The target is NblA from Xenococcus sp. PCC 7305, a small protein involved in degrading the light-harvesting phycobilisomes of cyanobacteria. Its site is mostly helical, with a hydrophobic middle, charged and polar edges, and a stretch of N-terminal loop.

Target sequence: MTMKLTIEQEFEKENLKRYLEEHPEQAKMVVWQLFVRMIRGHQKHQKLESQYDDLLQRYITLHDAYLANLRLIRQKTVGQASNQIQLPNFSQEH

The starting design is a three-helix minibinder of 63 residues: QSLAESKREYLRSVARVRIAMEALGDLTGPDPETAFRRILDAVENGGDVAEIRRIYDEHPPNL

Here is the predicted structure of the unmutated complex.
Amino acid sequence: MTMKLTIEQEFEKENLKRYLEEHPEQAKMVVWQLFVRMIRGHQKHQKLESQYDDLLQRYITLHDAYLANLRLIRQKTVGQASNQIQLPNFSQEH
Amino acid sequence: QSLAESKREYLRSVARVRIAMEALGDLTGPDPETAFRRILDAVENGGDVAEIRRIYDEHPPNL
Repeated sequence: MTMKLTIEQEFEKENLKRYLEEHPEQAKMVVWQLFVRMIRGHQKHQKLESQYDDLLQRYITLHDAYLANLRLIRQKTVGQASNQIQLPNFSQEH
Repeated sequence: QSLAESKREYLRSVARVRIAMEALGDLTGPDPETAFRRILDAVENGGDVAEIRRIYDEHPPNL
């Protein structure tokens, strides 16, 4: 009641109990290998989380710069539209 | 690959260790839960494999 296992997890538990009853000398190695997999899984997830956080910070910085540039363009357009028609001029990209 | 998939794989590995500790507890009796909590804490606090091996060797499951 305090912990519920899925049907698959109950089956896995019973299979492991049967195996360990037949091979008790392997219990320490089996549990150790599961711990190593848990450690490697945590380390992999931590690395991916760190990389995601770095990319997110770069995106926020670029997005804020883009909005600031749009604000400057809008201020110039509003001032120019009260007096003149604005004509875009496209240059060579590089 | 994805961050969500990576977390799911980690949580699945935690569940497998917990299932193994419960199976050993059913077979042998006393207190594997304390060893499991210490090992899980060491993993999540950035402990390396050697430190976790040492904790496990100090608190082996009963046969």

All structures and binding outcomes here are predictions from a modelled interface, not measurements.

Residues belong to the binder unless marked as the target's. Binder helix 1 runs from target Tyr52, past target Met38 and Phe35, to target Leu20. Helices 2 and 3 cover the area around target Trp32, Phe35 and Ile39. Each trial edits the template, meaning the best design so far, and is compared with it.

Trial 1 makes S6T and I52V, and predicted binding is improved. In helix 1, Thr6 keeps the serine's hydrogen bond to the target His45 side chain, drops the one to its backbone, and adds packing against target Lys44 and Leu48. In helix 3, Val52 meets target Trp32 and Phe35 as well as Ile39. Broader packing at either position may explain the gain, and both edits enter the template.

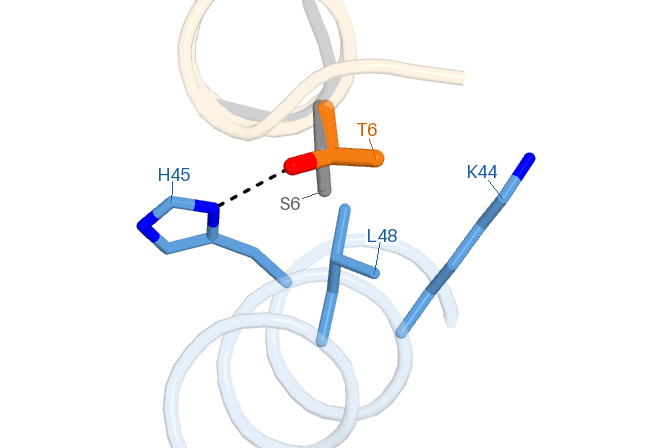
S6T beside target Lys44, His45 and Leu48, with the old side chain in gray, the new one in orange and target residues in blue. These views use one predicted model apiece and draw its polar contacts as dashes; the discussion ignores those that don't recur across predictions.

Trial 2, R18W with F36K, is predicted to be very damaging. Arg18 in helix 1 rests against target Met3, while Phe36 in helix 2 has no consistent partner. The variant cannot be placed reliably, so its contacts are unknown. Tryptophan may crowd the target's loop, or lysine may disturb the binder's own packing.

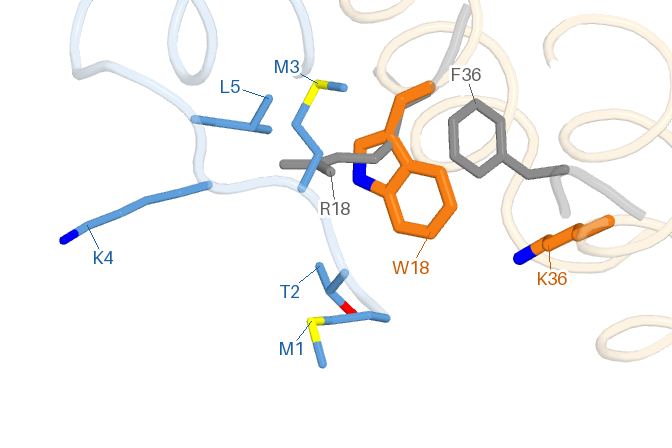
R18W and F36K with target Met1 through Leu5.

In trial 3, S13F and E33I are expected to hurt badly. In the template, Ser13 lies against target Met38 and Glu33 against target Met1. No dependable complex emerges for the variant. One possibility is that a phenyl ring cannot fit where the small serine approaches the target helix.

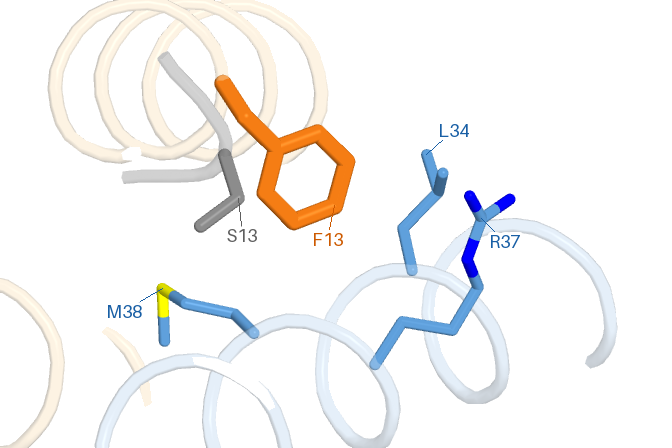
S13F near target Leu34, Arg37 and Met38.

Trial 4 combines V14S and E22R in helix 1 and comes out far behind in the prediction. Ser14 still touches target Met38, while position 22 leaves target Lys13 for target Leu5 and a hydrogen bond to the target Met3 backbone. These contacts do not readily explain the drop, though a hydroxyl probably suits methionine less well than valine's methyl groups do.

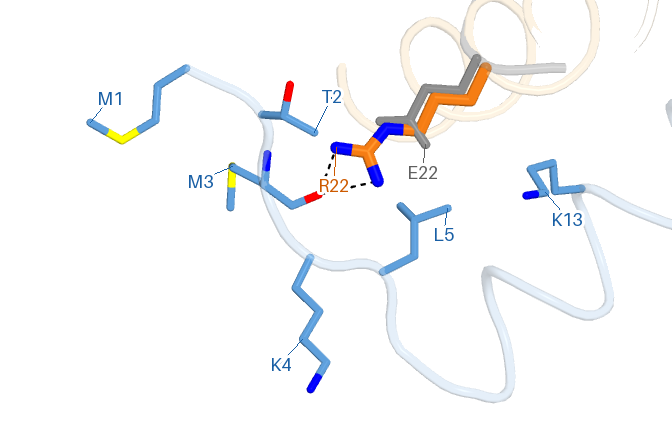
E22R with target Met1 through Leu5 and Lys13.

With I19R and A20D in trial 5, predicted binding is sharply reduced. Ile19 lies along target Gln9, Glu12 and Lys13, and Ala20 grazes target Leu16 and Leu34. The variant's placement is uncertain, but burying a carboxylate near those leucines would probably be costly, and arginine may also fit poorly.

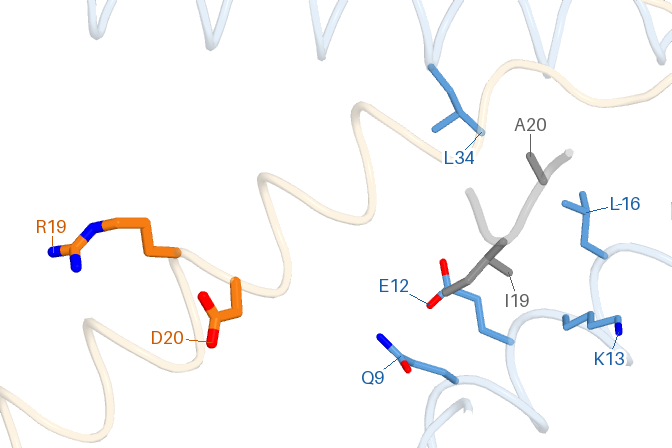
I19R and A20D overlaid on the template's pose, with target Gln9, Glu12, Lys13, Leu16 and Leu34.

Trial 6, V17A with V49E, is predicted to be advantageous. Val17 touches target Leu34, Phe35 and Met38, whereas alanine keeps only Phe35. In helix 3, Glu49 stays on target Ile39 and trades target Trp32 for a salt bridge to target Arg40. Phe36 now reaches target Phe35, which Val52 leaves, and Tyr56 reaches target Trp32. The smaller residue at 17 may let the helices settle closer. Both edits are carried forward.

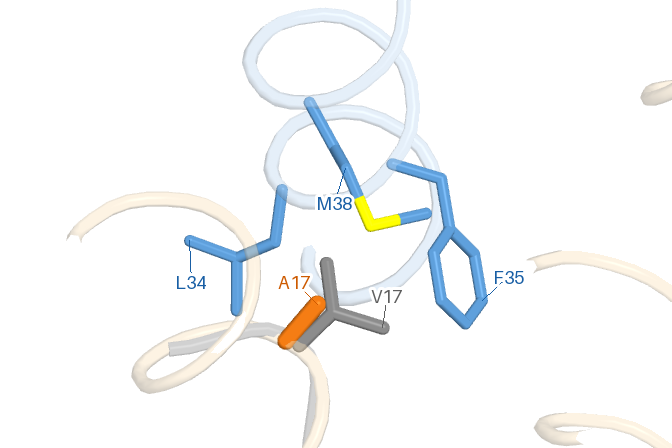
V17A facing target Leu34, Phe35 and Met38.

Trial 7 introduces L27K and E33D, and predicted binding is essentially unchanged. Lys27 gives up the leucine's packing with target Lys17, Leu20 and Glu21, and the shorter Asp33 loses a hydrogen bond to the target Met1 backbone. These peripheral contacts appear dispensable, but the edits are not kept.

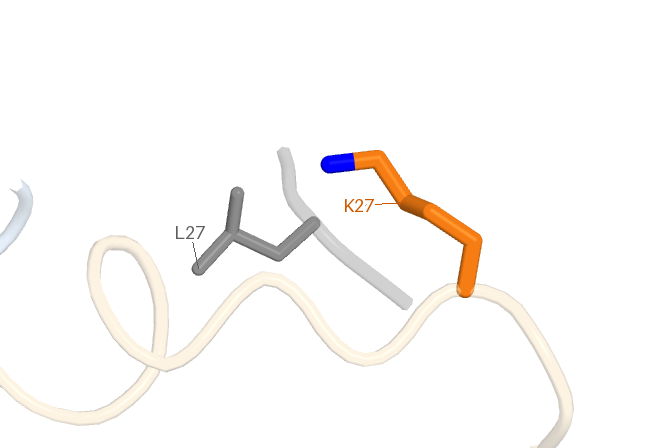
L27K, with the old binder overlaid on the new pose and no target residue close enough to draw.

In trial 8, V14I and R18V are expected to hurt considerably. Ile14 remains on target Met38. Val18 keeps target Met3 but lacks the arginine's reach to target Met1, and Glu22 parts from target Lys13. Either extra bulk at 14 or lost length at 18 could be responsible.

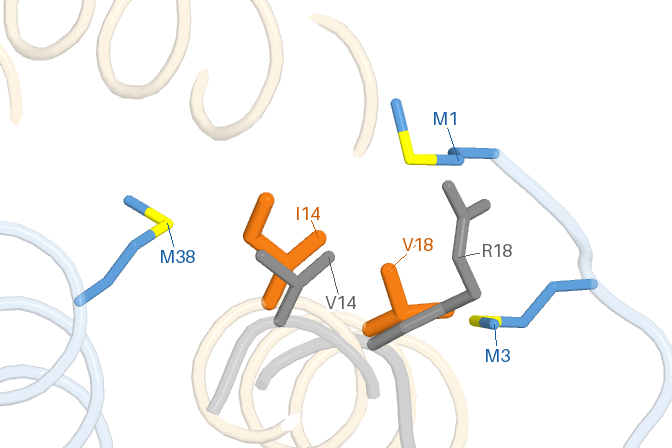
R18V and V14I with target Met1, Met3 and Met38.

Trial 9, K7A with E22K, is predicted to be tolerated. Ala7 retains little of the lysine's contact with target His45, while Lys22 stays against target Lys13 and adds target Leu5. Neither original charge seems essential, and the template stays as it is.

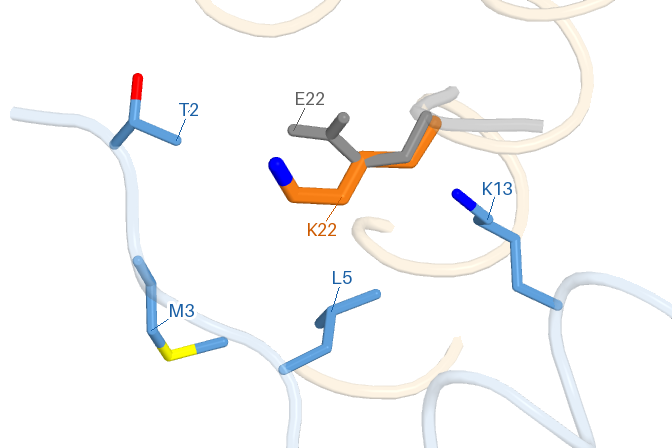
E22K among target Thr2, Met3, Leu5 and Lys13.

Trial 10 makes L3H, R53P and D57S, and predicted binding is greatly reduced. In the template, Leu3 nestles among target His45, Leu48, Glu49 and Tyr52, Arg53 lies on target Trp32, and Asp57 pairs with target Lys28. The variant has no trustworthy pose. Proline may break helix 3, although losing the leucine or the salt bridge could also matter.

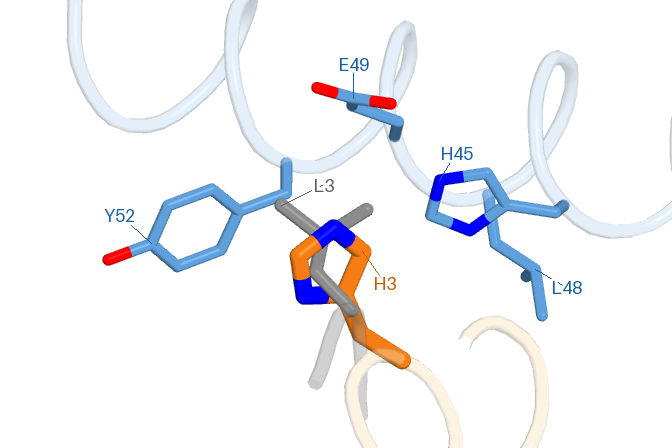
L3H beside target His45, Leu48, Glu49 and Tyr52.

Trial 11, E44R with R53Y, comes out about level in the prediction. Position 44 in helix 2 only brushes target His42 with either charge, and Tyr53 lies against target Trp32 as arginine does. Both side chains can plausibly offer the indole a broad surface. Neither edit is adopted.

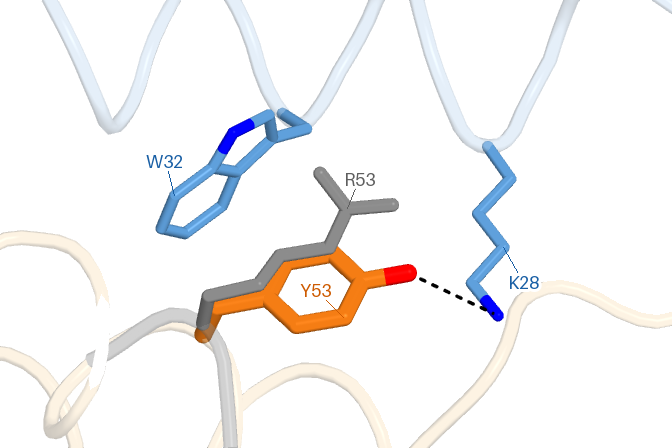
R53Y next to target Lys28 and Trp32.

In trial 12, V14Y and A20P are predicted to be severely damaging. Val14 sits on target Met38, and Ala20 lies just within reach of target Leu16, Val31 and Leu34. The new contacts cannot be established. Proline lacks the amide hydrogen a helix needs and may distort helix 1, while tyrosine may be too large.

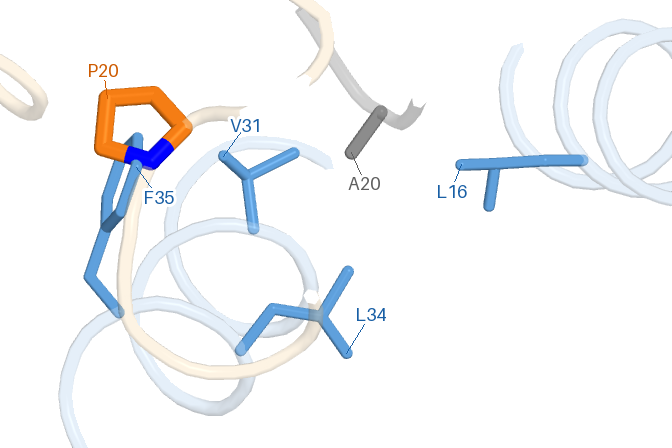
A20P overlaid on the template's pose, with target Leu16, Val31, Leu34 and Phe35.

Trial 13 pairs L3R with A17D and falls far behind in the prediction. Both edits put charge where the template uses nonpolar packing, Leu3 around target Leu48 and Tyr52, and Ala17 on target Phe35. No convincing pose results, perhaps because these surfaces cannot repay the cost of stripping water from charged groups.

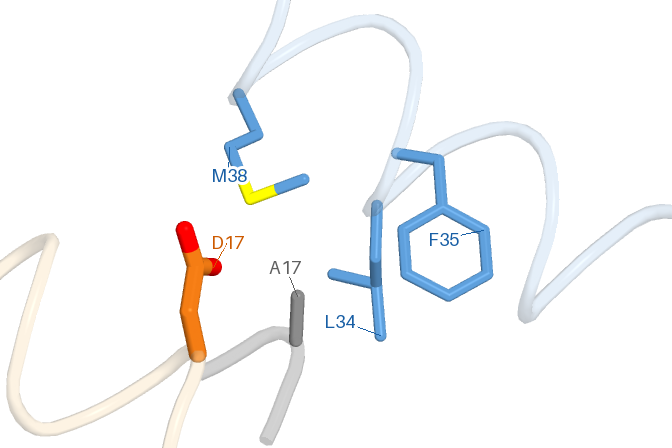
A17D overlaid on the template's pose, with target Leu34, Phe35 and Met38.

Trial 14 brings L3I, E9K and V14I, which together are expected to hurt. Ile3 holds target Leu48 and Tyr52 but loses target His45 and Glu49. Lys9 forfeits the salt bridge to target Lys44, and Ile14 stays on target Met38. The setback is smaller than in trial 8, which shares V14I, hinting that R18V contributes there.

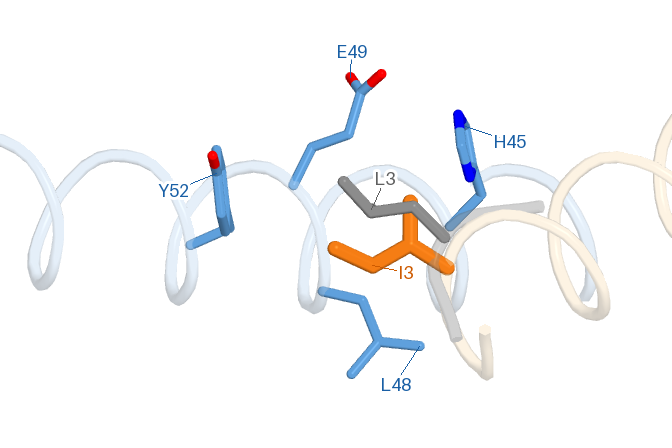
L3I with target His45, Leu48, Glu49 and Tyr52.

Trial 15 restores two starting residues through E49V and V52I, and predicted binding is about unchanged. Val49 exchanges the salt bridge to target Arg40 for packing on target Trp32, and Ile52 touches target Trp32 and Ile39 as valine does. This suggests that the earlier gains owe more to S6T and V17A, though the reversions could offset each other. The template keeps Glu49 and Val52.

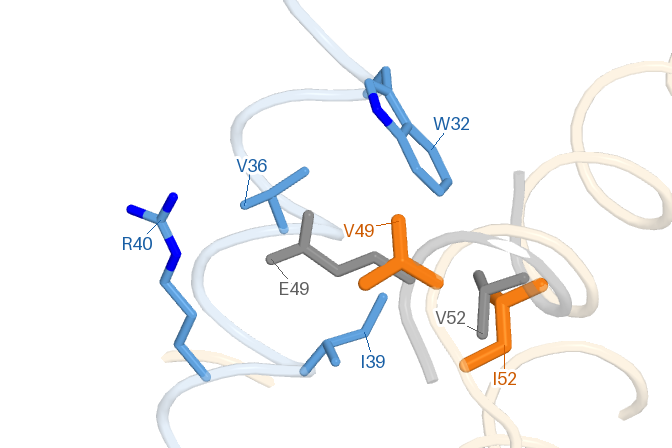
E49V and V52I against target Trp32, Val36, Ile39 and Arg40.

In trial 16, S2H and A23S are predicted to be highly damaging. Position 2, just before helix 1, only skims target Leu48 either way. Ser23 keeps target Lys17 but loses the alanine's contact with target Leu16, and Gln1, Ile19 and Glu22 also shed contacts. A hydroxyl beside the leucine may unsettle helix 1, but histidine could contribute too.

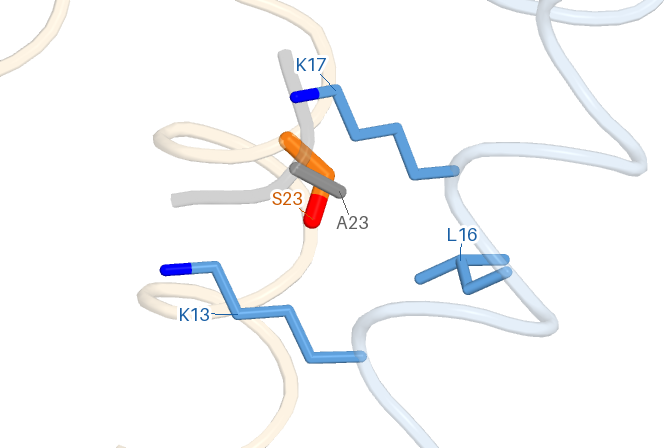
A23S near target Lys13, Leu16 and Lys17.

Trial 17 edits loop positions with G46N, P60T and L63V, and comes out ahead in the prediction. Unlike proline, Thr60 engages target Lys28, hydrogen bonding through both backbone and side chain. Position 63 moves from target Leu20 and Pro24 onto that same lysine, while Asn46 makes glancing new contact with target His42 and Gln46. Phe36 also gains target Met38. Securing the lysine is a plausible cause, and all three edits join the template.

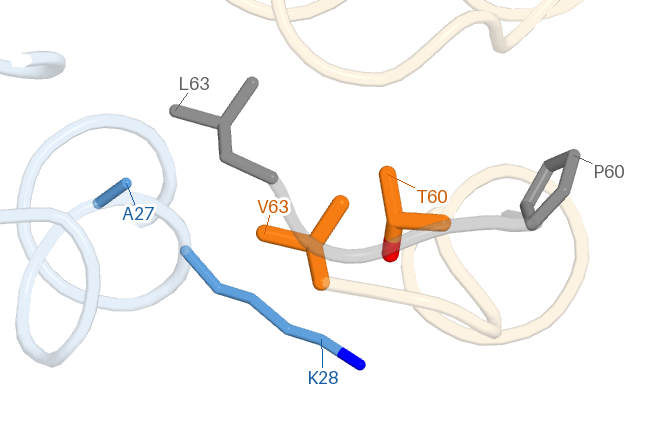
L63V and P60T by target Ala27 and Lys28, with the old binder overlaid on the new pose.

With S2M and V52L in trial 18, predicted binding is strongly reduced. Met2 settles onto target Leu48, but Gln1 loses its hydrogen bond to target Lys44, as it does in trial 16. Leu52 keeps target Ile39 and loses target Trp32. Position 52 may prefer the beta-branched shape of valine or isoleucine, or larger residues at 2 may displace the binder's N-terminus.

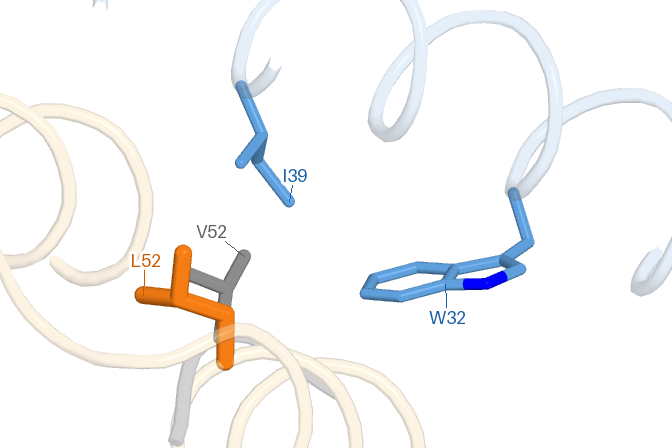
V52L with target Trp32 and Ile39.

Trial 19 makes V14K, A20V and Y56F, which are expected to hurt substantially. Lys14 brings a charge to target Met38, and Val20 presses on target Leu16 and Leu34 in addition to Val31. Phe56 preserves the ring's packing but loses the tyrosine's hydrogen bond to the target Lys28 backbone. Buried charge, crowding and the missing hydroxyl are all possible causes, and the edits are dropped.

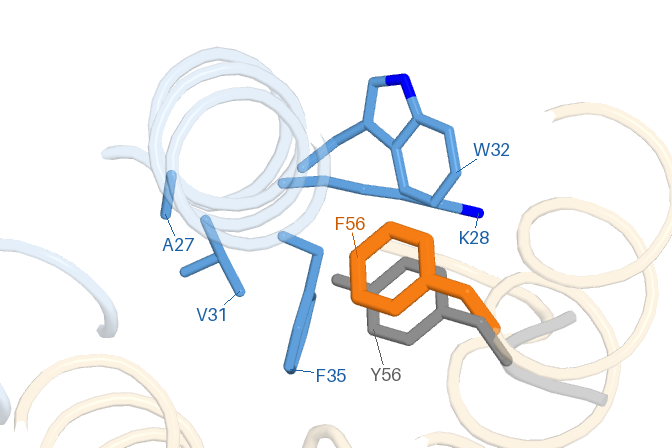
Y56F among target Ala27, Lys28, Val31, Trp32 and Phe35.

The best design is the template from trial 17, which carries S6T, V17A, G46N, V49E, I52V, P60T and L63V. It comes out far ahead of the start in the prediction, with a confidently modelled interface.

Final sequence: QSLAETKREYLRSVARARIAMEALGDLTGPDPETAFRRILDAVENNGDEAEVRRIYDEHTPNV

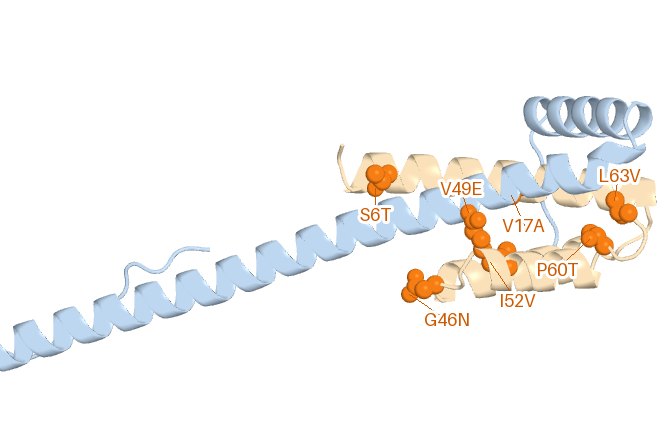
The final complex, with the target in pale blue, the binder in pale orange and side chains that differ from the start as orange spheres.

The predictions favor a closely fitting helix 1 with compact side chains toward the target's hydrophobic middle: Ser13 and Val14 on target Met38, Ala17 on target Phe35, Ala20 on target Val31 and Ala23 on target Leu16. Larger nonpolar and aromatic residues surround them, including Tyr10, Ile19, Met21, Phe36 and Tyr56, with valine or isoleucine at 52. Leu3 and Thr6 cover the patch around target His45 and Leu48. At the edges, the favored design offers polar partners to target lysines, Gln1 and Glu9 for target Lys44, and Tyr56, Asp57 and Thr60 for target Lys28.

Positions 7, 22, 27, 33, 44, 49 and 53 each accept at least one substitution with little predicted effect. Because every trial combines edits, individual preferences remain inferences. On that basis, the predictions argue against added bulk or charge at 13, 14, 17 and 20, serine at 14 or 23, proline within the helices, and replacing Ser2, Leu3 or Arg18.